# Substitutions in a nanobody against glycine–tRNA ligase

The starting design is a 122-residue nanobody modelled against a helical surface of glycine–tRNA ligase from a Desulfobacterales bacterium.

Starting design: QVQLQESGGGLVQAGGSLRLSCAVSGSNVEDIIAGWYRQAPGKQREFVASIFEDGVLMYRDSVKGRFTISRDNAKNTVYLQMNSLKPEDTAVYYCNALPFSDDENGYSRLYWGQGTQVTVSS

Target, possibly one domain of the enzyme: MADTDLLFKFFDSYEAEAKRVTGEGLILPAYDYVLKCSHTFNVLDARGAISVTERTGFISRVRNLARLVAQGYLKQREEMDYPLKSKAAACEKE

Backbone model:
């Protein structure tokens, strides 16, 4: 069983990976990292390692990651489903 | 405190359809990210579909176009409509929920149901 300091580092690492792979368009792996953040938070919370005031911050971070992944998925689907729209927008910026 | 109860699994011939249900209690279905995962014998649990609290739908590529995730806020239930089923869809299907309620406790917990067996015969 990993100690609480290590679990906090895992949370931070999973959060960073979720953001990185979302930016690379790897949406399902990104969502797996979001769930790992949620699980790690649950373990820390069950151990009493997170104060009541800290909870809101961790919940917001997990929620924000989930929204980032959802936004990344929508962008990916738009580019796959409407490639002429994306191409036309790029041409207009010339 | 959130509880999830799956139903609707069963045996179906390839090409057939099933609708899975996940009754949610302890939270409003519109205040959670709900999803479906599946696990076949000897394999890791894999993502199938999710419906985000803002209505965004996310699917595994191999099921997109065949499966539809939805929710009914009045019944507080999440659904997975599975059409054009294939033998490789055979698995135990698990509902999950990630609630983000800010009212009490501020929990961000990942909850799982007990699973429902789906068997697709060729």
């Amino acid at each position: 069983m990993a100690d609480t300091d290590l679990l906090f580092k895992f949370f931070d690492s999973y959060e960073a990976e979720a953001k990185r792979v979302t930016g690379e368009g790897l949406i399902l792996p990104a969502y797996d990292y979001v769930l790992k953040c949620s699980h790690t938070f649950n373990v820390l919370d069950a151990r009493g390692a997170i104060s009541v005031t800290e909870r809101t911050g961790f919940i917001s971070r997990v929620r924000n990651l989930a929204r980032l992944v959802a936004q990344g998925y929508l962008k990916q689907r738009e580019e796959m489903d409407y490639p002429l729209k994306s191409k036309a927008a790029a041409c207009e910026k010339e | 405190q959130v509880q999830l109860q799956e139903s609707g699994g069963g045996l179906v011939q390839a090409g057939g359809s099933l609708r899975l249900s996940c009754a949610v209690s302890g939270s409003n279905v519109e205040d959670i990210i709900a999803g479906w995962y599946r696990q076949a014998p000897g394999k890791q649990r894999e993502f199938v579909a999710s419906i985000f609290e803002d209505g965004v739908l996310m699917y595994r590529d191999s099921v997109k176009g065949r499966f539809t995730i939805s929710r009914d806020n009045a019944k507080n239930t999440v659904y997975l409509q599975m059409n054009s089923l294939k033998p490789e869809d055979t698995a135990v299907y698990y509902c999950n929920a990630l609630p983000f309620s800010d009212d009490e406790n501020g929990y961000s917990r990942l909850y799982w149901g007990q699973g429902t067996q789906v068997t697709v015969s060729s």

Numbering is sequential along each chain, with no antibody scheme. The binder's CDR2 loop lies across a largely hydrophobic patch around target Leu28, Tyr31, Ala70 and Leu74, while CDR3 reaches target Ser38, Ile59, Val62 and Arg63. All structures and binding outcomes here are computed predictions, not measurements.

## Y59F and L98E

Binder Tyr59 makes a backbone hydrogen bond with target Tyr73, and binder Leu98 rests on target Val62. Carrying both substitutions, the binder forms a far weaker predicted interaction than the starting design. No reliable pose emerges. Phenylalanine could keep a backbone bond, so charge beside a nonpolar residue is the likelier problem.

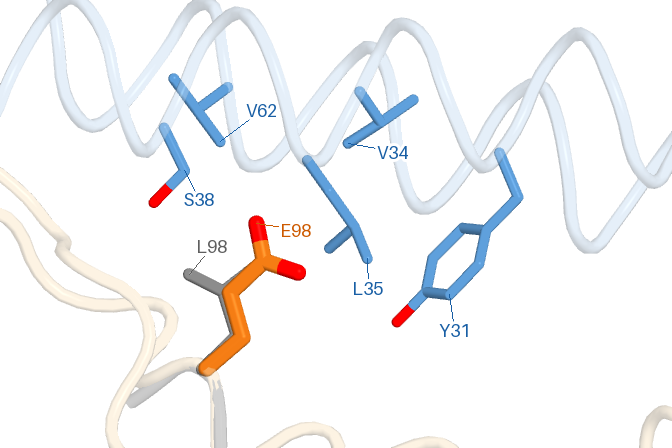
L98E overlaid on the earlier pose, with the old side chain gray, the new one orange, and target residues including Leu35 and Val62 blue. Dashes in these pictures mark polar contacts in a single prediction; the text goes by what most predictions agree on, which may be fewer bonds.

## I33F and S101R

Binder Ile33 grazes target Tyr31 and Ala66, and binder Ser101 grazes target Arg63. The variant is predicted to engage the target less tightly than the running best. Phe33 packs against target Arg63 and Ala66, while Arg101 stays marginal. Repulsion between the arginines may outweigh the added packing.

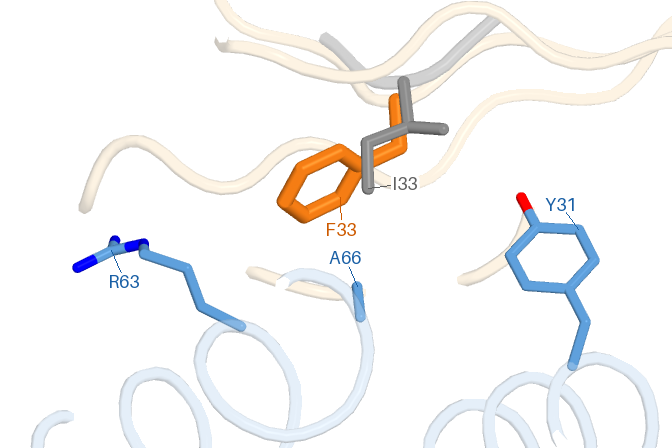
I33F beside target Tyr31, Arg63 and Ala66.

## M58N and L110I

Binder Met58 nestles among target Leu28, Tyr31 and Tyr73, and binder Leu110 meets target Leu35. For this binder, the pair greatly hinders predicted binding. No dependable placement is found. Short, polar asparagine probably suits this hydrophobic patch poorly, though isoleucine's different branching could also matter.

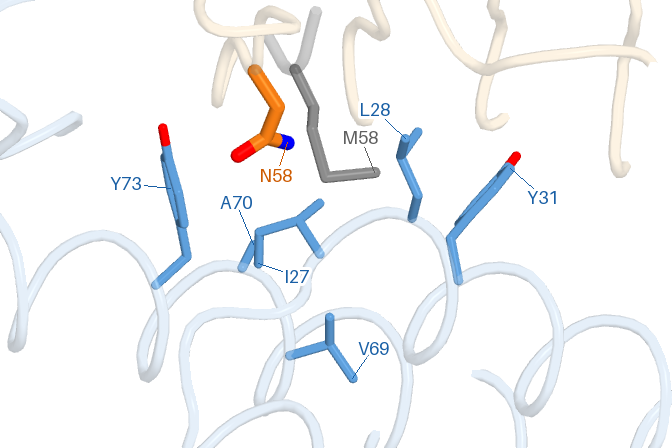
M58N with target Leu28, Tyr31 and Tyr73.

## E53M and S108G

Binder Glu53 forms a salt bridge with target Arg67. Binder Ser108 touches target Ile59 and makes a backbone hydrogen bond with target Ser38. The variant's predicted affinity is roughly maintained, and the starting design remains the running best.

Met53 has no stable contact, Gly108 keeps the backbone bond, and binder Ser50 gains packing and a hydrogen bond with target Tyr31. The salt bridge may be dispensable, or its loss may be offset.

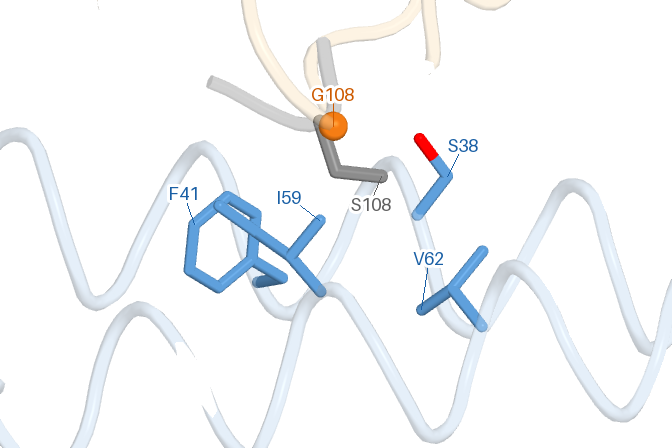
S108G near target Ser38, Phe41, Ile59 and Val62.

## V56W and S108Y

Binder Val56 leans on target Leu74, and binder Ser108 sits by target Ser38 and Ile59. Predicted affinity following these substitutions decreases sharply relative to the running best. The binder has no well-defined pose, perhaps because one or both aromatic rings need more room than the interface offers.

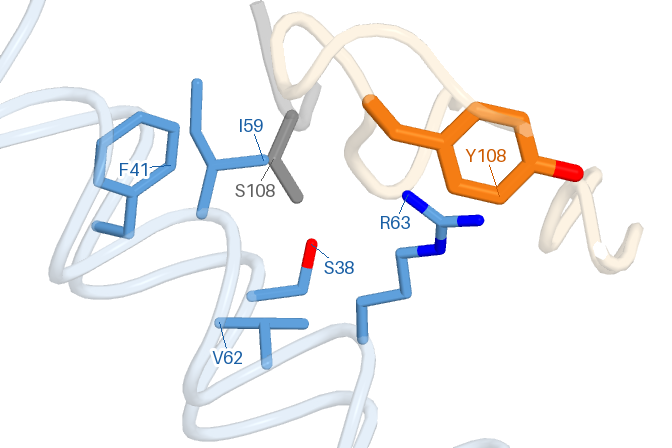
S108Y among target Ser38, Phe41, Ile59, Val62 and Arg63.

## V56G and G106P

Binder Val56 contacts target Leu74, whereas binder Gly106 has no regular partner. When these substitutions enter the running best, predicted binding declines steeply. The pose is uncertain. Glycine removes a packing side chain and proline restricts the CDR3 backbone, and either could be responsible.

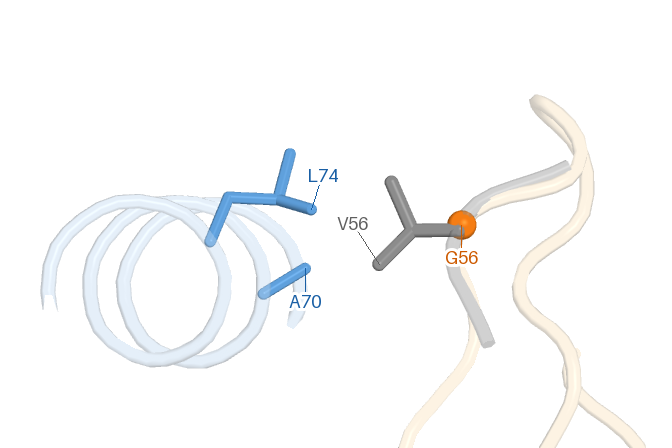
V56G overlaid on the earlier pose beside target Ala70 and Leu74.

## F52I and D102R

Binder Phe52 covers target Tyr31, Ala66 and Ala70, and binder Asp102 forms a salt bridge with target Arg63. Carrying this pair, the binder forms a much weaker modelled interaction than the running best. No trustworthy pose results. Losing the broad ring and turning charge attraction into repulsion are both plausible costs.

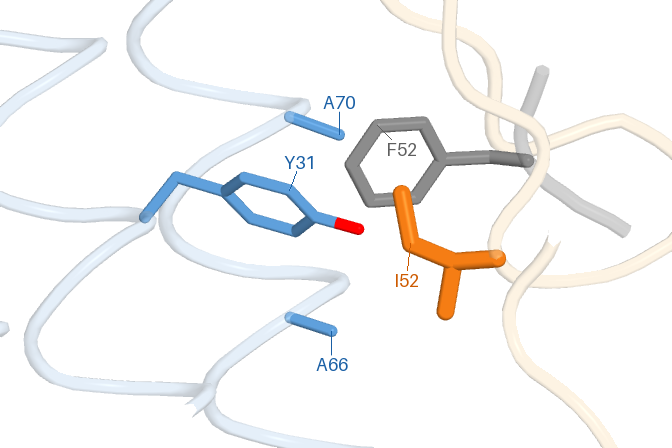
F52I with target Tyr31, Ala66 and Ala70.

## N96L and D102T

Binder Asn96 brushes target Leu35, while binder Asp102 pairs with target Arg63. The binder bearing these substitutions is predicted to engage far less tightly than the running best. Its placement is unresolved. Neutral threonine cannot keep the salt bridge, a possible cause that cannot be separated from the effect of N96L.

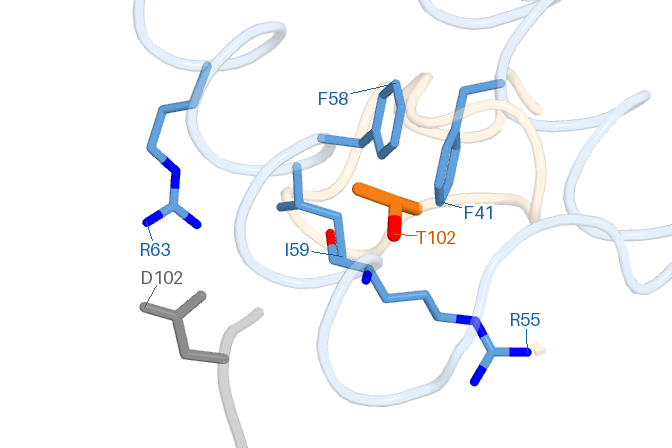
D102T overlaid on the earlier pose near target Arg55, Ile59 and Arg63.

## Y59R and S108D

Binder Tyr59 and Ser108 make backbone hydrogen bonds with target Tyr73 and Ser38, respectively. Together the substitutions strongly hinder predicted binding. With no credible pose the cause is uncertain, but burying aspartate near target Ile59 and Val62 would probably be costly.

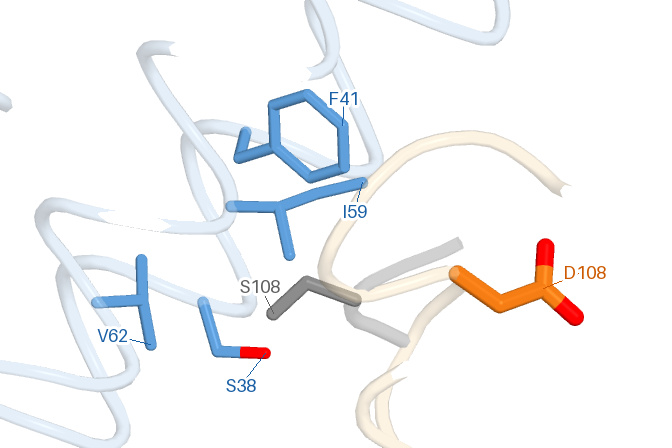
S108D overlaid on the earlier pose by target Ser38, Phe41, Ile59 and Val62.

## D103G and S108V

Binder Asp103 has no lasting contact, and binder Ser108 meets target Ser38 and Ile59. The variant's predicted affinity increases greatly, and it becomes the running best.

Val108 packs against target Phe41, Ile59 and Val62, with a backbone hydrogen bond to target Asn42. Gly103 skims target Arg55 and Thr56. Binder Glu104 reaches target Val52, while binder Arg109 loses its salt bridge with target Asp45. Valine plausibly fills a small hydrophobic pocket, and glycine may help the loop settle there.

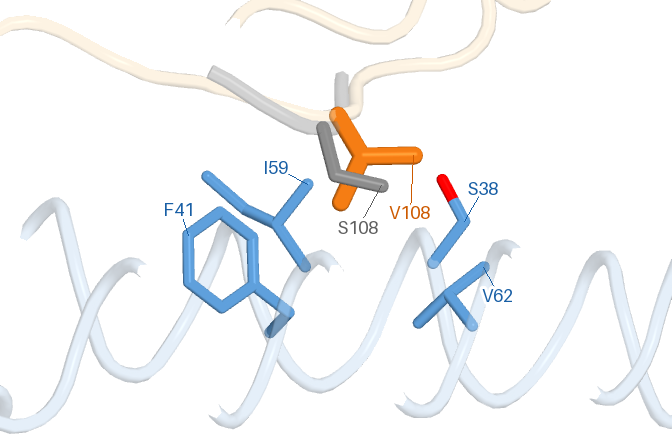
S108V amid target Ser38, Phe41, Ile59 and Val62.

## V56L and G106P

Binder Val56 now touches target Ala70 and Leu74, and binder Gly106 has a backbone hydrogen bond with target Arg55. With the new running best as reference, predicted affinity decreases sharply.

Leu56 keeps the same partners, but Pro106 trades the hydrogen bond for packing. Despite new salt bridges elsewhere, binder Phe52, Met58 and Asp102 lose their respective interactions with target Tyr31, Leu28 and Arg63. A stiffer loop or the longer leucine may shift the whole interface.

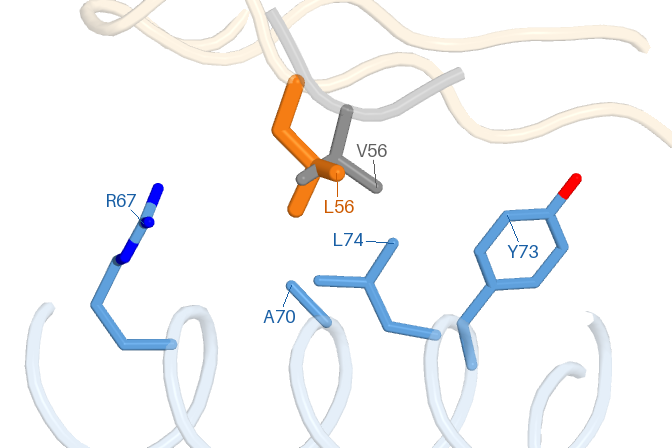
V56L beside target Arg67, Ala70, Tyr73 and Leu74.

## M58S and E104Y

Binder Met58 lies against target Leu28, Tyr31 and Tyr73, and binder Glu104 against target Val52. When the pair is introduced, modelled binding declines greatly. The binder adopts another pose, with Ser58 at target Gln71 and Tyr104 hydrogen-bonding to target His39 and Asn42. As with M58N, a small polar residue may fail to anchor CDR2.

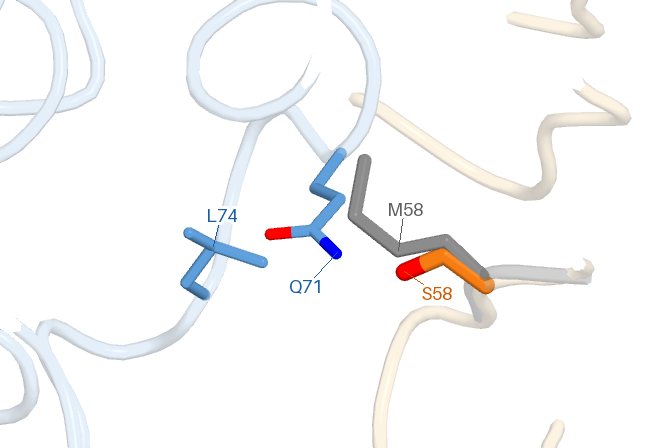
M58S near target Gln71 and Leu74, with the old binder overlaid on the variant's pose.

## F100D and D102W

Binder Phe100 packs against target Val62 and Arg63, and binder Asp102 pairs with that arginine. Carrying both substitutions, the binder forms a far weaker predicted interaction than the running best. No convincing pose appears. Exchanging the aromatic and acidic sites probably leaves each chemistry in an unsuitable spot.

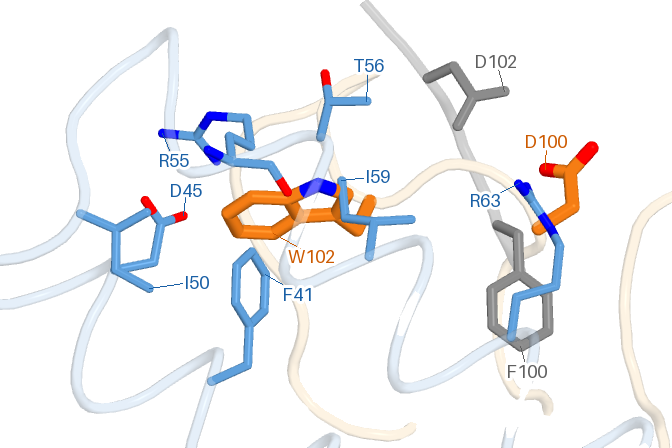
F100D and D102W overlaid on the earlier pose near target Arg55, Ile59 and Arg63.

## E53Y and E104M

Binder Glu53 now only grazes target Arg63 and Arg67, while binder Glu104 touches target Val52. The variant is expected to engage much less tightly than the running best.

Tyr53 rests on target Arg67, but Met104 finds no steady partner. Binder Gly106 and Val108 lose their backbone hydrogen bonds, and binder Phe100 leaves target Val62. This loosening of CDR3 likely outweighs gains elsewhere.

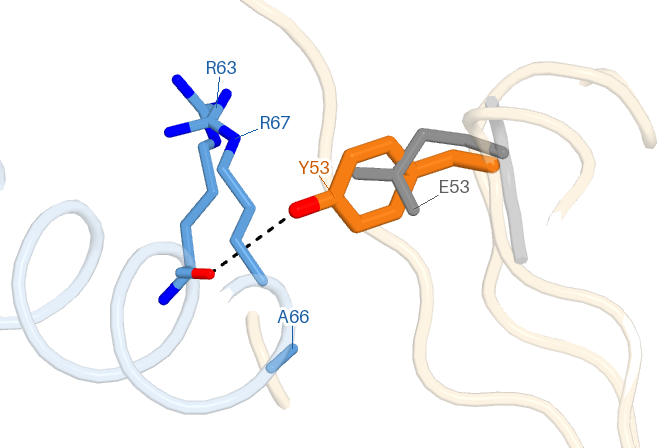
E53Y with target Arg63, Ala66 and Arg67.

## L98S and Y107F

Binder Leu98 lightly touches target Leu35 and Ser38, as binder Tyr107 does target Phe41 and Ile59. For this binder, the substitutions severely hinder predicted binding. No reliable pose remains. Such faint contacts do not explain the loss, though either residue might support the shape of CDR3.

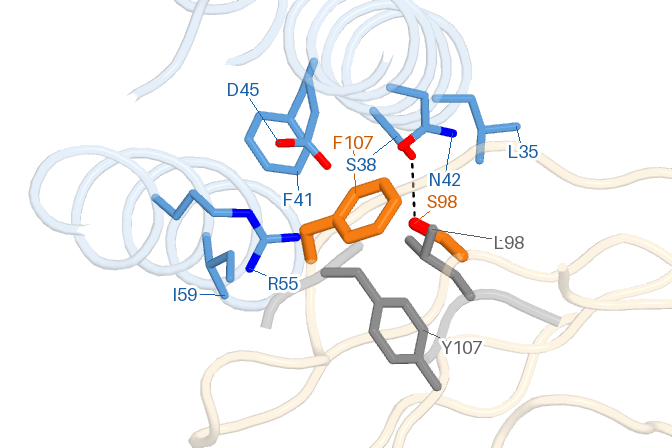
L98S and Y107F near target Leu35, Ser38, Phe41 and Ile59.

## D54E and V108T

Binder Asp54 brushes target Gln71, and binder Val108 occupies the pocket of target Phe41, Ile59 and Val62. The variant's predicted affinity increases, and both substitutions carry forward.

Thr108 still packs against target Phe41 and Val62 and has backbone hydrogen bonds with both Ser38 and Asn42. Binder Phe100 picks up target Ile59, while Glu54 makes only glancing contacts. Threonine may suit the partly polar pocket by combining valine's shape with a hydroxyl, although its effect is not isolated.

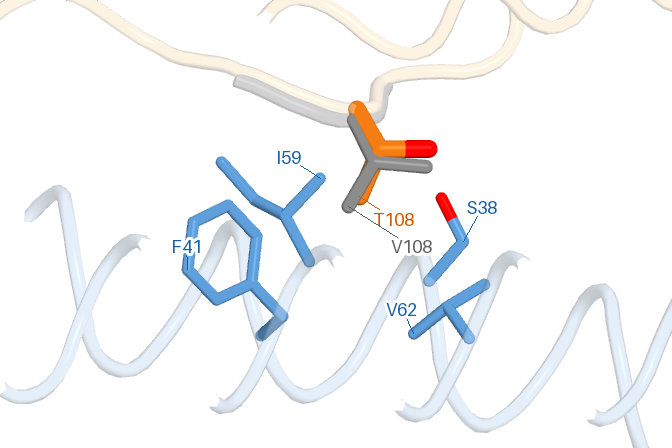
V108T among target Ser38, Phe41, Ile59 and Val62.

## S50L and P99V

Binder Ser50 just reaches target Tyr31, and binder Pro99 has no stable contact. Predicted affinity following these substitutions increases, making this the running best.

Leu50 packs against target Tyr31 as binder Phe47 and Met58 leave it. Binder Phe52 gains target Val69 while losing Ala66, binder Met58 gains target Ile27, and binder Asp31 forms a salt bridge with target Arg63. Leucine may cover the tyrosine ring better. Val99 has no steady partner but could act through loop shape.

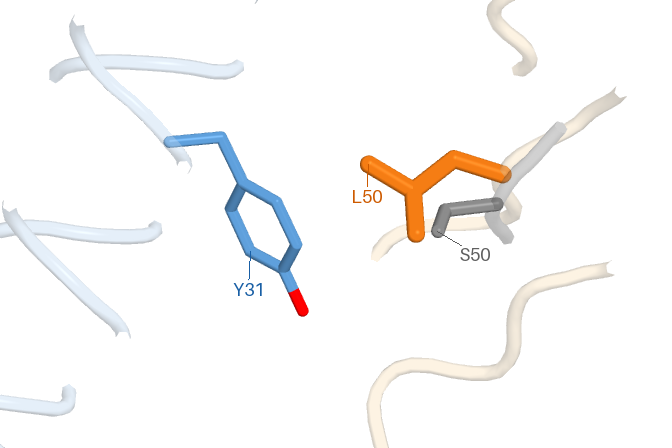
S50L beside target Tyr31.

## L57T and E104P

Binder Leu57 skims target Tyr73, and binder Glu104 now only brushes target Val52 and Arg55. When the pair is introduced, predicted binding holds about steady, and neither substitution is kept. Thr57 makes a backbone hydrogen bond with target Arg77, and Pro104 grazes target Arg55. Both side chains seem peripheral in this design.

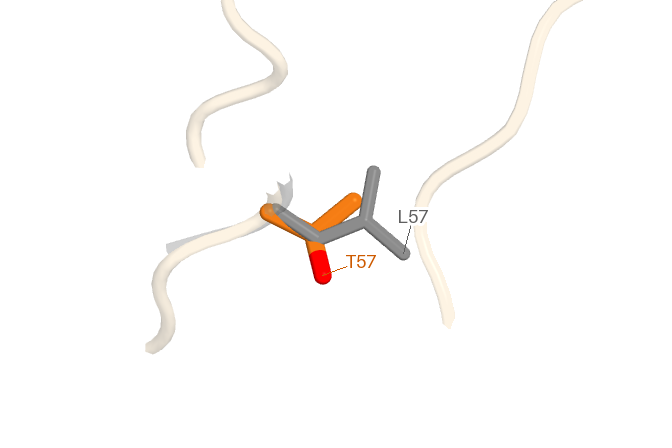
L57T, with no target residue near enough to draw.

## D102S and R109L

Binder Asp102 pairs with target Arg63, and binder Arg109 lies against target Asn42. Carrying these substitutions, the binder forms a weaker predicted interaction than the running best.

Ser102 merely grazes target Ile59, and target Arg63 loses its salt bridges to binder positions 102 and 31. Leu109 contacts target Ser38, Phe41 and Val62, previously partners of binder Thr108. This suggests a shifted loop whose packing does not repay the lost charge pairing.

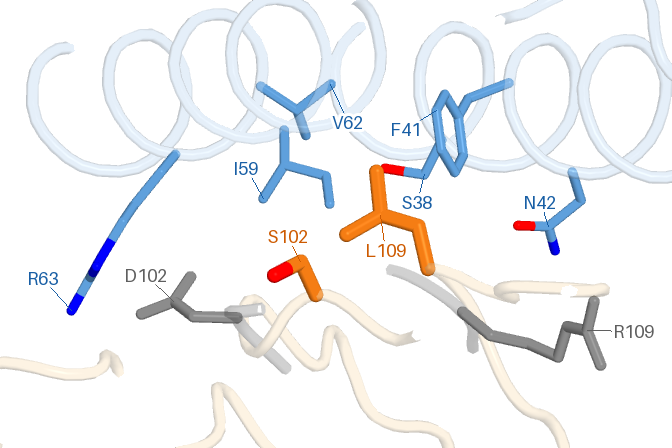
D102S and R109L with target Ser38, Phe41, Asn42, Val62 and Arg63.

## The design with S50L, D54E, P99V, D103G and S108T

The overall best is the running best reached with S50L and P99V. Its interface is confidently modelled, and its predicted binding is far stronger than that of the starting design.

Final design: QVQLQESGGGLVQAGGSLRLSCAVSGSNVEDIIAGWYRQAPGKQREFVALIFEEGVLMYRDSVKGRFTISRDNAKNTVYLQMNSLKPEDTAVYYCNALVFSDGENGYTRLYWGQGTQVTVSS

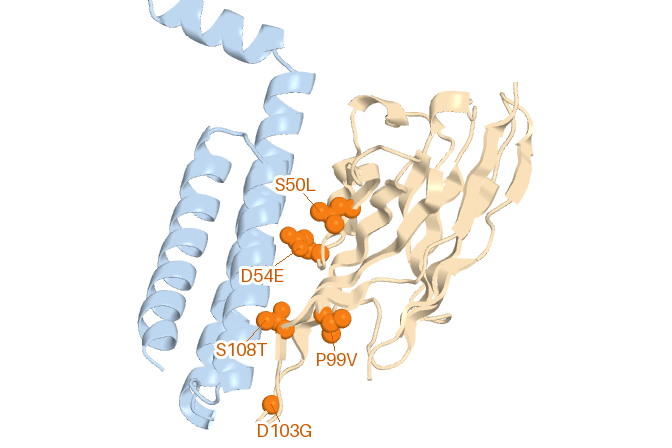
The whole final complex, with the target pale blue, the binder pale orange, and side chains that differ from the start as orange spheres.

## What this target wants from a binder

Because substitutions come in pairs, preferences at single positions are inferences. The predictions favor hydrophobic cover over target Leu28, Tyr31, Ala70 and Leu74, supplied by binder Phe47, Leu50, Phe52, Val56 and Met58. They also favor acidic side chains around target Arg63. Every variant replacing binder Asp102 fares worse, and binder Asp31 and Glu53 join it at that arginine in the final model.

At binder position 108, the predictions favor a compact, branched residue such as threonine or valine, packing against target Phe41 and Val62 with backbone hydrogen bonding nearby. Binder Leu98, Phe100 and a flexible Gly106 appear worth keeping around it.

The changes to avoid, on these predictions, are bulk or negative charge at binder position 108, small polar residues at 58, polar or charged residues at 98, proline at 106, and a larger or much smaller residue at 56. New contacts seem to offer little when they displace those already holding CDR2 and CDR3 in place.